# Side-chain replacements in a minibinder against a bacterial nucleotidyltransferase

The target is a bacterial nucleotidyltransferase.

Target sequence: MKIHIDKKALAEFCRRHRIRKLAFFGSVLRDDFGPASDVDVLVEFESGARVGLIRLAGIENELSELLGRKVDLNTPGCLSPYFRDEVLREAEVVHEQA

Starting binder sequence: MSKKELKKLIKKIEKWRDEMIRKVKRELLKEGYEEIFEYIFEYYKEKYSRKASREIKRELKKNQ

The two are predicted to dock like this:
């Protein structure tokens, strides 16, 4: 992981937003991660959480503030079908509800 | 992957981008937030344009 993660703060963020599972993928896991790189994040919400597009954009901004980097927030349903399998294989889970 | 197959994949990614942008527009209009619609729509239009561009760049590098 090419950024520092405060696991306690991240777990609290996930509970607050009803995020069941949070993973990183893309360049943040590799050596080509640079100062201008977005941090690619994949989230799965709890089955009862209703998260519309406006709330999702707000969650993305809040996570960007927490990490100190621009976050590109993704859900499985909005991943490109031509990239989805690659993302799911490479993703590194850092929070998951027990 | 051949050059023809790569061009077809790029076109599919661009089509996906455009479909997501249209879906975002439909969902935002259903939510009825007309005073912030243009702001949020531009946010998502930029987001999906960037996703497609990054995906295309990765595919081009894989085939070089």
């Amino acid at each position: 992981m090419k950024i520092h993660i405060d696991k306690k703060a991240l777990a609290e963020f996930c509970r607050r937003h009803r995020i069941r599972k949070l993973a990183f993928f893309g360049s943040v896991l590799r050596d080509d991660f640079g100062p201008a790189s977005d941090v690619d994040v994949l989230v799965e919400f709890e089955s009862g959480a209703r998260v519309g597009l406006i709330r999702l954009a707000g969650i993305e901004n809040e996570l960007s503030e927490l990490l100190g980097r621009k976050v590109d927030l993704n859900t499985p349903g909005c991943l490109s079908p031509y990239f989805r399998d690659e993302v799911l294989r490479e993703a590194e889970v850092v929070h998951e509800q027990a | 992957m051949s050059k023809k197959e790569l061009k077809k994949l790029i076109k599919k990614i661009e089509k996906w981008r455009d479909e997501m942008i249209r879906k975002v527009k439909r969902e935002l209009l259903k939510e009825g937030y007309e005073e912030i619609f243009e702001y949020i729509f531009e946010y998502y239009k930029e987001k999906y344009s960037r996703k497609a561009s990054r995906e295309i760049k990765r595919e081009l590098k894989k085939n070089q």

All structures and outcomes here are computed predictions, and none has been tested by experiment.

## R54K

What is the predicted binding outcome of R54K? No meaningful shift, so the starting design stays. Arg54, in the binder's second helix, forms salt bridges with the target's Asp40 and Asp72. Lysine keeps them, suggesting that either positive side chain suits this acidic patch.

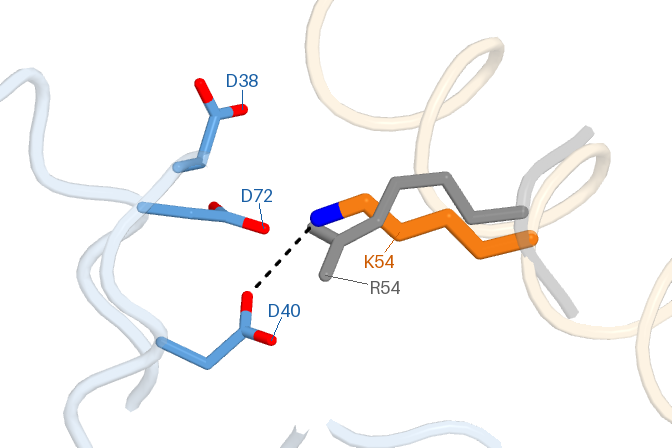
R54K near the target's Asp38, Asp40 and Asp72, with the old side chain gray, the new one orange and target residues blue. These views use one predicted model apiece and draw its polar contacts as dashes; a bond that most other predictions lack is treated as absent in the text.

## I13F, E27H, Y43F and E55V

Is it correct to say that this variant outperforms the starting design? No, it is predicted to underperform and is dropped. In the original first helix, Ile13 grazes the target's Tyr82 and Glu27 lies against its Leu53. In the second, Tyr43 and Glu55 hydrogen-bond to the target's Glu60 and Ser80, respectively. Phenylalanine and valine cannot make those bonds, which may matter, but the variant has no reliable pose to inspect.

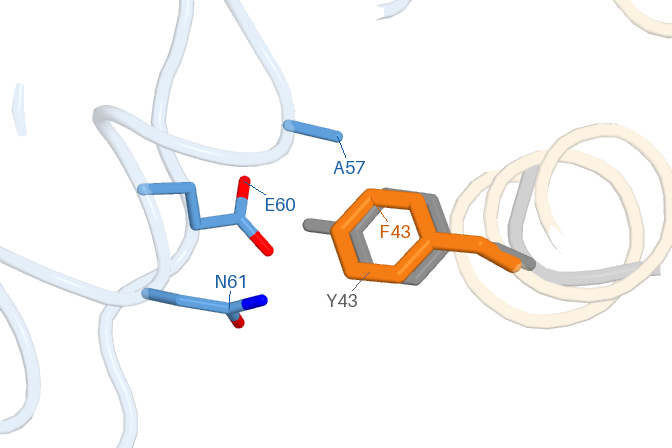
Y43F beside the target's Ala57, Glu60 and Asn61.

## V24A, R58I and K62R

Does predicted binding get worse or better with V24A, R58I and K62R? Better, and this becomes the best design so far. In the first helix, Ala24 retains only a trace of valine's contact with the target's Leu53. In the second, Ile58 takes over arginine's packing against the target's Phe83, and Arg62 preserves the salt bridge to its Glu86.

The binder's Leu28 and Glu31 also gain contact with the target's Ile54, while its Tyr44 loses the target's Ala57. Nonpolar isoleucine plausibly suits an aromatic ring, but no replacement can claim the gain alone.

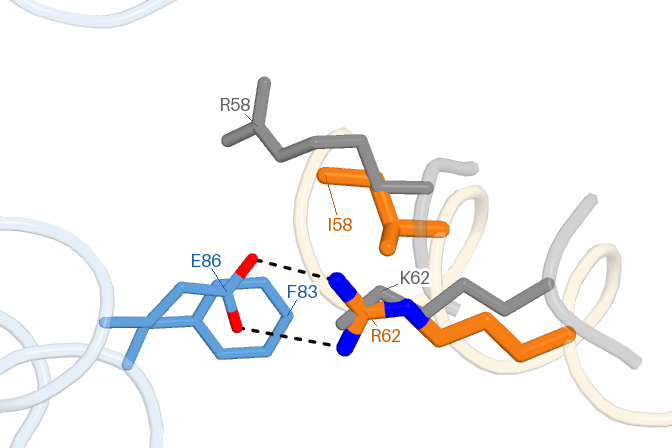
R58I and K62R with the target's Phe83 and Glu86.

## K12F

Is K12F predicted to improve on the best design so far? No, it is a step backward and is not kept. Lys12, in the first helix, rests against the target's Tyr82. Phenylalanine reaches both Tyr82 and neighboring Pro81, but the binder's Ile13 loses its hold on Tyr82. The ring may disturb the local fit, though the contacts do not clearly explain the decline.

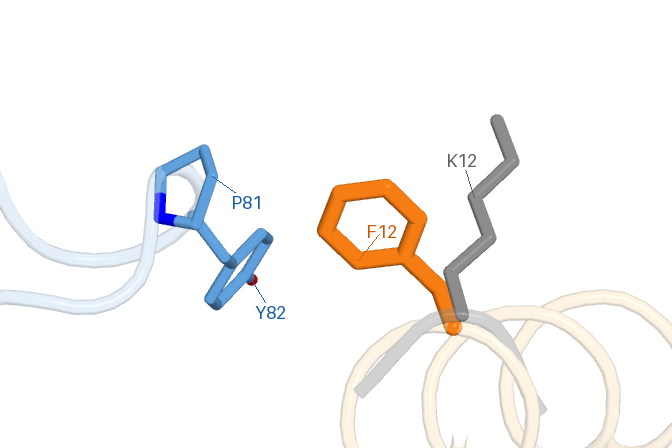
K12F beside the target's Pro81 and Tyr82.

## K12L and Y44E

Would K12L with Y44E tighten or loosen the modelled grip? Loosen it greatly, so both are discarded. Besides changing Lys12 beside the target's Tyr82, this removes the second helix's Tyr44, which packs against the target's Leu53 and hydrogen-bonds to its backbone. No dependable pose emerges. A charged glutamate seems ill suited to that greasy spot, although Leu12 may contribute.

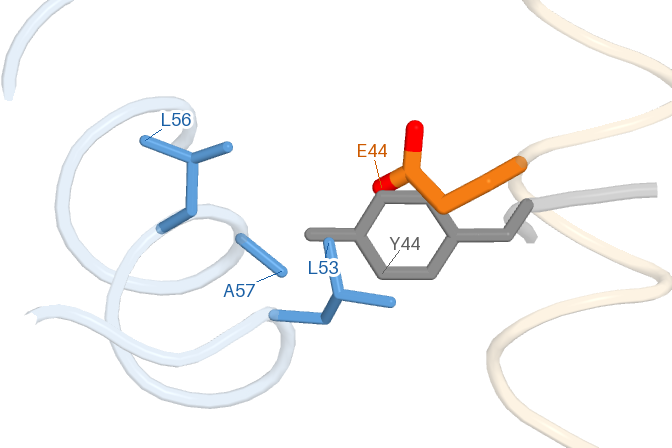
Y44E near the target's Leu53, Leu56 and Ala57.

## K47E and K51R

Do K47E and K51R do anything to predicted binding? Yes, they weaken it sharply and are set aside. In the second helix, Lys47 forms salt bridges with the target's Glu60 and Asp72 and bonds to its Leu73 backbone, while Lys51 engages its Asp72 and Asn74. The variant's placement is uncertain. Arg51 conserves charge, so repulsion between Glu47 and the target's acids is the likelier cause.

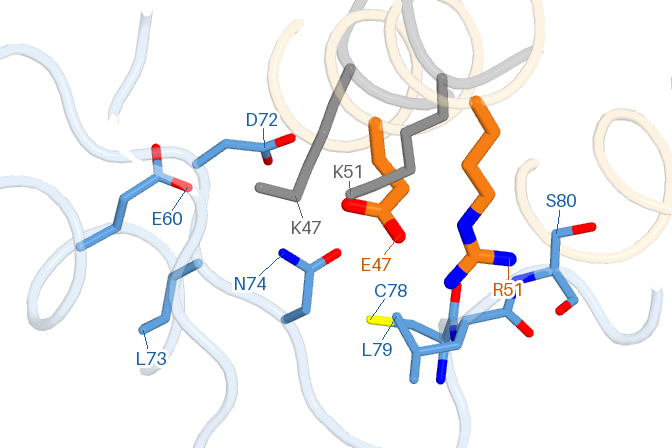
K47E and K51R, laid onto the earlier design's pose, with the target's Glu60, Asp72, Leu73, Asn74, Cys78, Leu79 and Ser80.

## Y48L and E59P

How does predicted binding respond to Y48L and E59P? With a large reduction, and neither is kept. Leu48 loses tyrosine's contact with the target's Cys78, while Pro59 touches its Phe83 as glutamate does. Both sit in the second helix, which proline may destabilize because it lacks a backbone amide hydrogen.

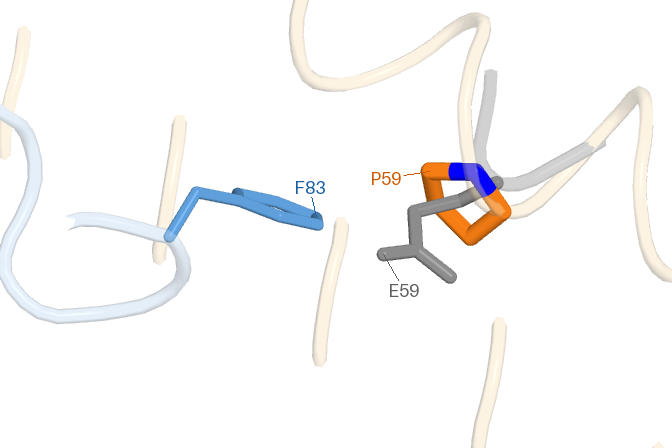
E59P beside the target's Phe83.

## I13L, Y44I and K51Y

Is it fair to say that this variant beats the best design so far? No, it is predicted to do far worse and is dropped. The replacements alter binder residues that meet the target's Tyr82, Leu53 and Asp72, respectively. Isoleucine cannot supply Tyr44's hydrogen bond to the Leu53 backbone, but without a trustworthy pose the cause stays open.

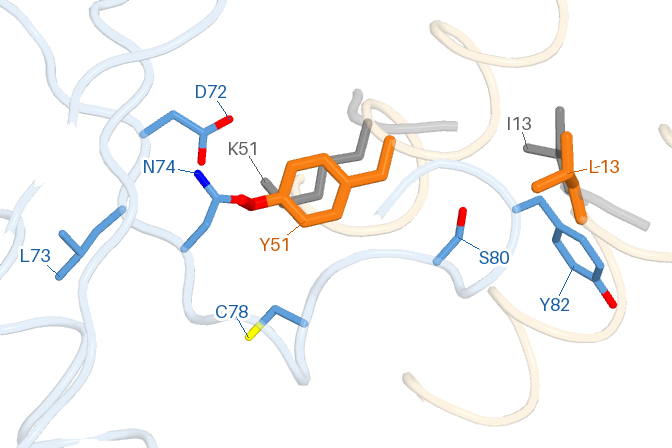
K51Y and I13L with the target's Asp72, Leu73, Asn74, Cys78, Ser80 and Tyr82.

## I58L, E59D and R62K

Is binding expected to get worse or better with I58L, E59D and R62K? Worse, so the best design so far stands. Near the end of the second helix, positions 58 and 59 both lose their packing against the target's Phe83, and Lys62 only brushes the target's Glu86, where arginine forms a salt bridge. Even conservative replacements apparently change shape and reach enough to matter.

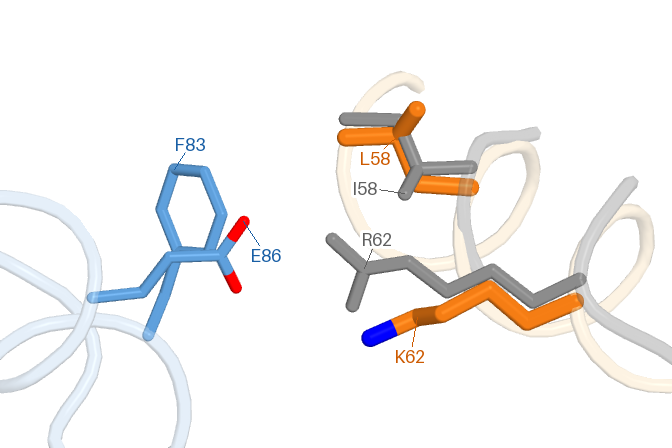
R62K and I58L with the target's Phe83 and Glu86.

## S49E

Is S49E a predicted improvement? No, the designs are roughly equal, and serine stays. Neither side chain at this second-helix position makes lasting contact with the target, which probably explains the tolerance.

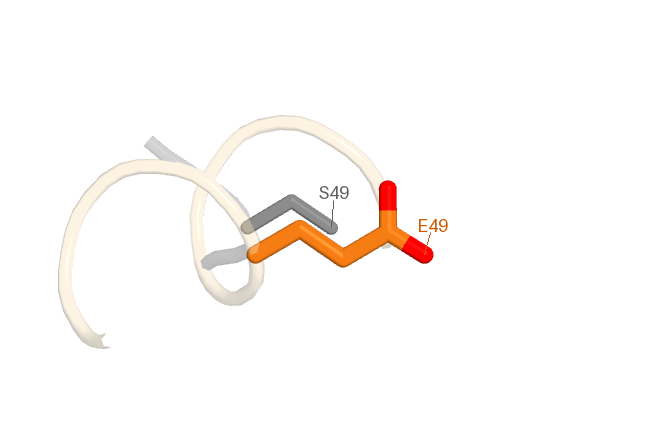
S49E, with no target residue close enough to be drawn.

## L28H, Y43S and E55Q

Would these replacements tighten or loosen the predicted grip? Loosen it severely, and they are discarded. Leu28, in the binder's first helix, normally covers the target's Leu53 and Ile54. Tyr43 meets the target's Ala57 and Glu60, and Glu55 its Ser80 and Phe83. The variant finds no convincing pose, perhaps because polar histidine and tiny serine sacrifice nonpolar packing while glutamine alters the bond to Ser80.

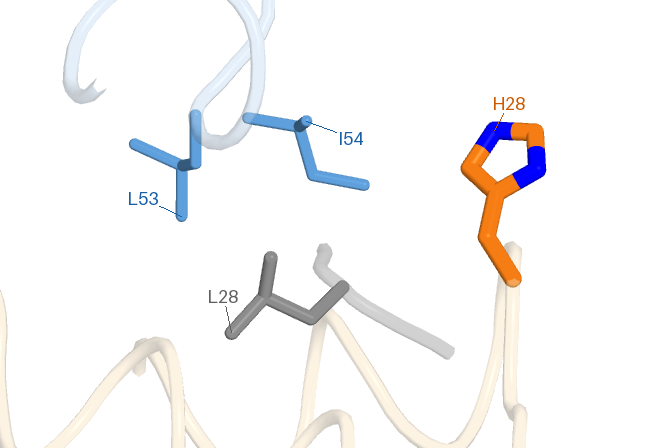
L28H, laid onto the earlier design's pose, with the target's Leu53 and Ile54.

## E31R, R54Y and I58M

Do E31R, R54Y and I58M change modelled binding at all? Yes, they weaken it and are not kept. Glu31, in the first helix, hydrogen-bonds to the backbone of the target's Leu53 and Ile54, whereas arginine keeps only packing against Ile54. Tyr54 gives up the salt bridges to the target's Asp40 and Asp72, and Met58 scarcely reaches its Phe83. Any of these losses could contribute.

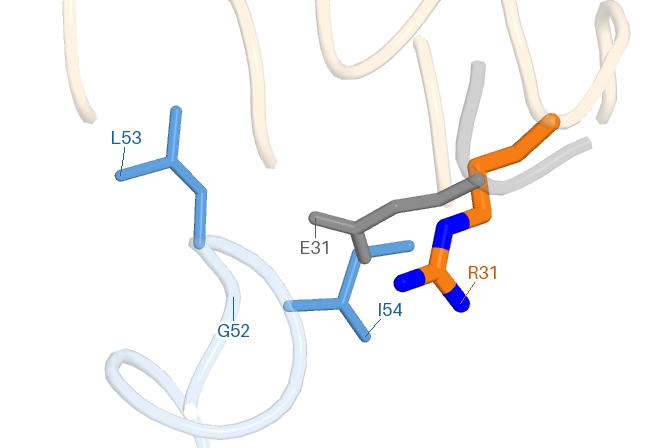
E31R near the target's Gly52, Leu53 and Ile54.

## E55S

What does E55S do to predicted binding? It reduces it, so glutamate stays. Serine loses the hydrogen bond to the target's Ser80 and makes only glancing contact with its Phe83. This lone replacement suggests that glutamate's reach and charged tip both help, consistent with the poorer variants containing Val55 or Gln55.

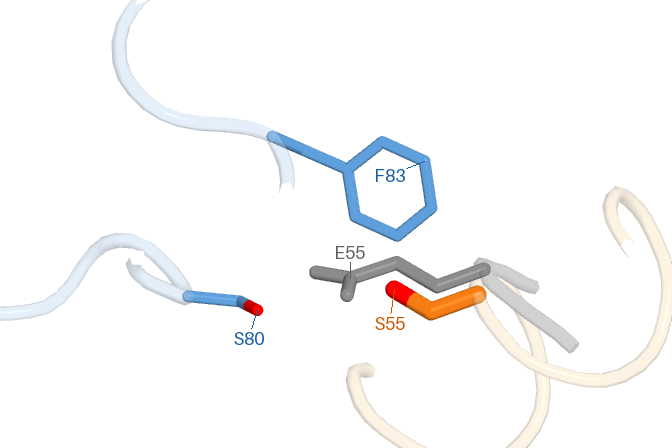
E55S with the target's Ser80 and Phe83.

## E59A

Is it correct to say that E59A outperforms the best design so far? Yes, it is predicted to, and it takes that place. Glu59 lies against the target's Phe83, while alanine makes no persistent contact, so contacts do not explain the gain. Alanine may stabilize the helix, unlike the earlier proline and aspartate, or relieve repulsion from the target's Glu86.

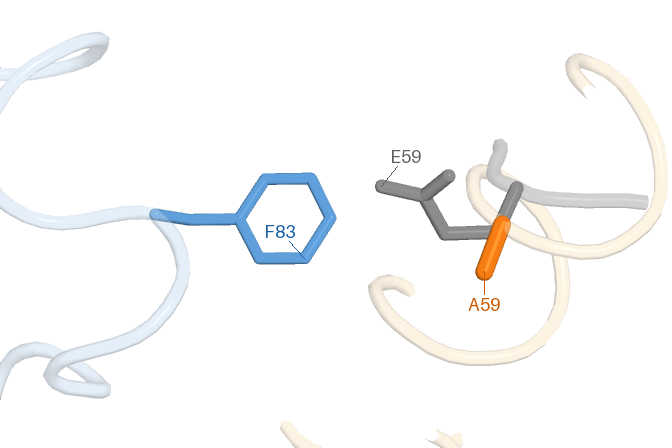
E59A near the target's Phe83.

## L28Q, Y33T, Y44F and Y48M

Does predicted binding get worse or better with this variant? Worse, and it is dropped. Gln28 keeps leucine's contact with the target's Leu53 but loses its Ile54. Phe44 still packs against Leu53 but lacks the hydroxyl that bonds to its backbone. Met48 loses a faint contact with the target's Cys78, and loop position 33 stays clear of the target. The weakened hold around Leu53 and Ile54 is a plausible cause.

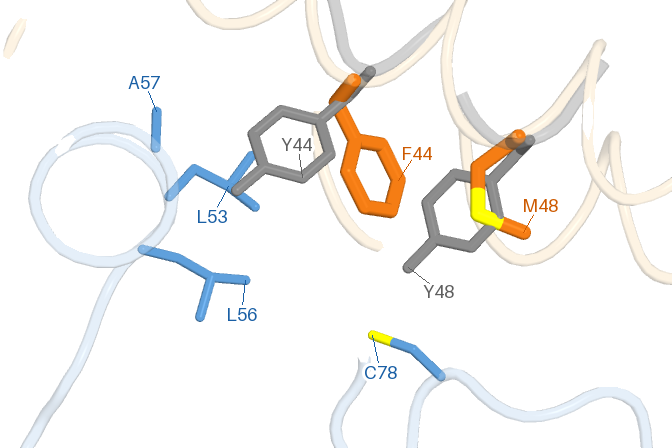
Y44F and Y48M with the target's Leu53, Leu56, Ala57 and Cys78.

## E27A and Y33N

Are E27A and Y33N predicted to be an improvement? Yes, and the pair gives the new best design so far. Ala27 keeps glutamate's packing against the target's Leu53, and Asn33 now skims its Ile54. The binder's Met20 gains contact with the target's Cys78, and Tyr44 regains a bond to the target's Ala57 backbone. Removing a charge beside leucine may help, as may a better-fitting loop.

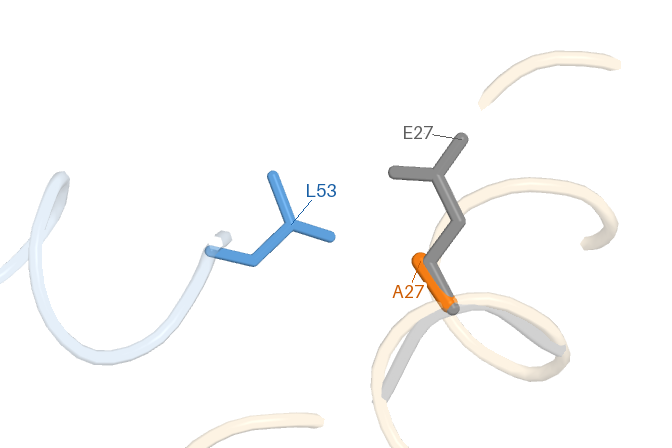
E27A beside the target's Leu53.

## I40M, K47R and R62Y

Would these second-helix replacements tighten or loosen the modelled grip? Loosen it, so they are set aside. Met40 preserves packing against the target's Ile54, and Arg47 preserves lysine's salt bridges and backbone bond. Tyr62, however, cannot form a salt bridge with the target's Glu86. That is the clearest local loss, although the newly gained Met20 and Tyr44 contacts also disappear.

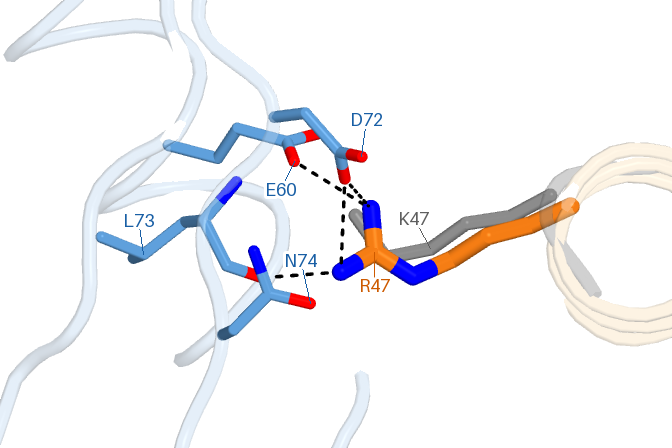
K47R with the target's Glu60, Asp72, Leu73 and Asn74.

## M20A, A24E, L28I and Y43M

Does this variant do anything to predicted binding? Yes, it weakens it greatly and is discarded. In the first helix, Ala20 no longer reaches the target's Cys78, Glu24 brings a charge against its Leu53, and Ile28 loses its Ile54. Met43 still touches the target's Ala57 but gives up the hydrogen bond to Glu60. These changes may compound one another.

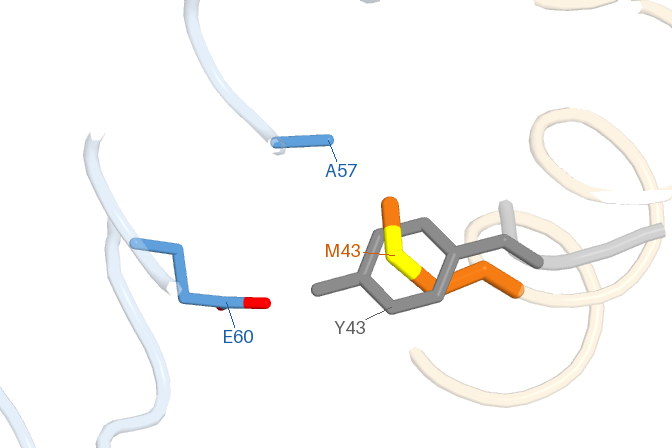
Y43M with the target's Ala57 and Glu60.

## I36L, I40M, Y43H and K51M

What is the predicted outcome of these second-helix replacements? An improvement, and all are kept. Leu36 maintains contact with the target's Ile54, and Met40 spans its Ile54 and Ala57. His43 gives up packing on Ala57 but retains the hydrogen bond to the target's Glu60, which Phe43, Ser43 and Met43 would be poorly equipped to make.

Met51 surrenders lysine's links to the target's Asp72 and Asn74, but the binder's Arg50 now pairs with Asp72 and its Lys47 bonds to Asn74. These neighbors may compensate, and no single replacement can be credited.

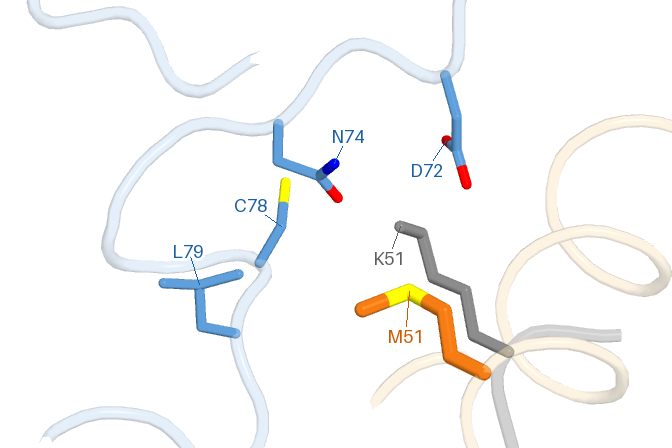
K51M with the target's Asp72, Asn74, Cys78 and Leu79.

## The overall best design

The best design carries V24A, E27A, Y33N, I36L, I40M, Y43H, K51M, R58I, E59A and K62R. It is predicted to bind far better than the starting design, with a confidently modelled interface.

Final sequence: MSKKELKKLIKKIEKWRDEMIRKAKRALLKEGNEELFEYMFEHYKEKYSRMASREIKIALKRNQ

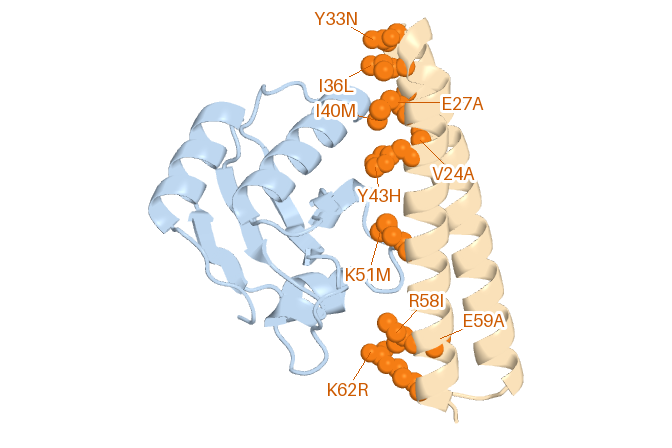
The final complex, with the target pale blue, the binder pale orange and side chains that differ from the start shown as orange spheres.

## What this target wants

The predictions favor nonpolar cover for the target's Leu53, Ile54 and Ala57, supplied by the binder's Ala27, Leu28, Leu36 and Met40. Hydrogen-bonding side chains border that patch: the binder's Glu31 and Tyr44 reach the target's backbone, and His43 reaches its Glu60. The target's Asp40 and Asp72 are best met by positive charges at binder positions 47, 50 and 54, with lysine or arginine serving at 54.

Along the target's loop from Leu79 to Phe83, the favored binder packs with Leu9, Lys12, Ile13, Trp16 and Ile58. Its Glu55 bonds to the target's Ser80, and its Arg62 pairs with Glu86. Alanine is preferred to glutamate at binder position 59.

The clearest things to avoid in the binder are phenylalanine at 12 and serine at 55, each predicted to hurt on its own. Combined replacements argue more tentatively against an acid at 47, proline in the second helix, polar residues at 28, and losing Tyr44's hydroxyl or Arg62's salt bridge.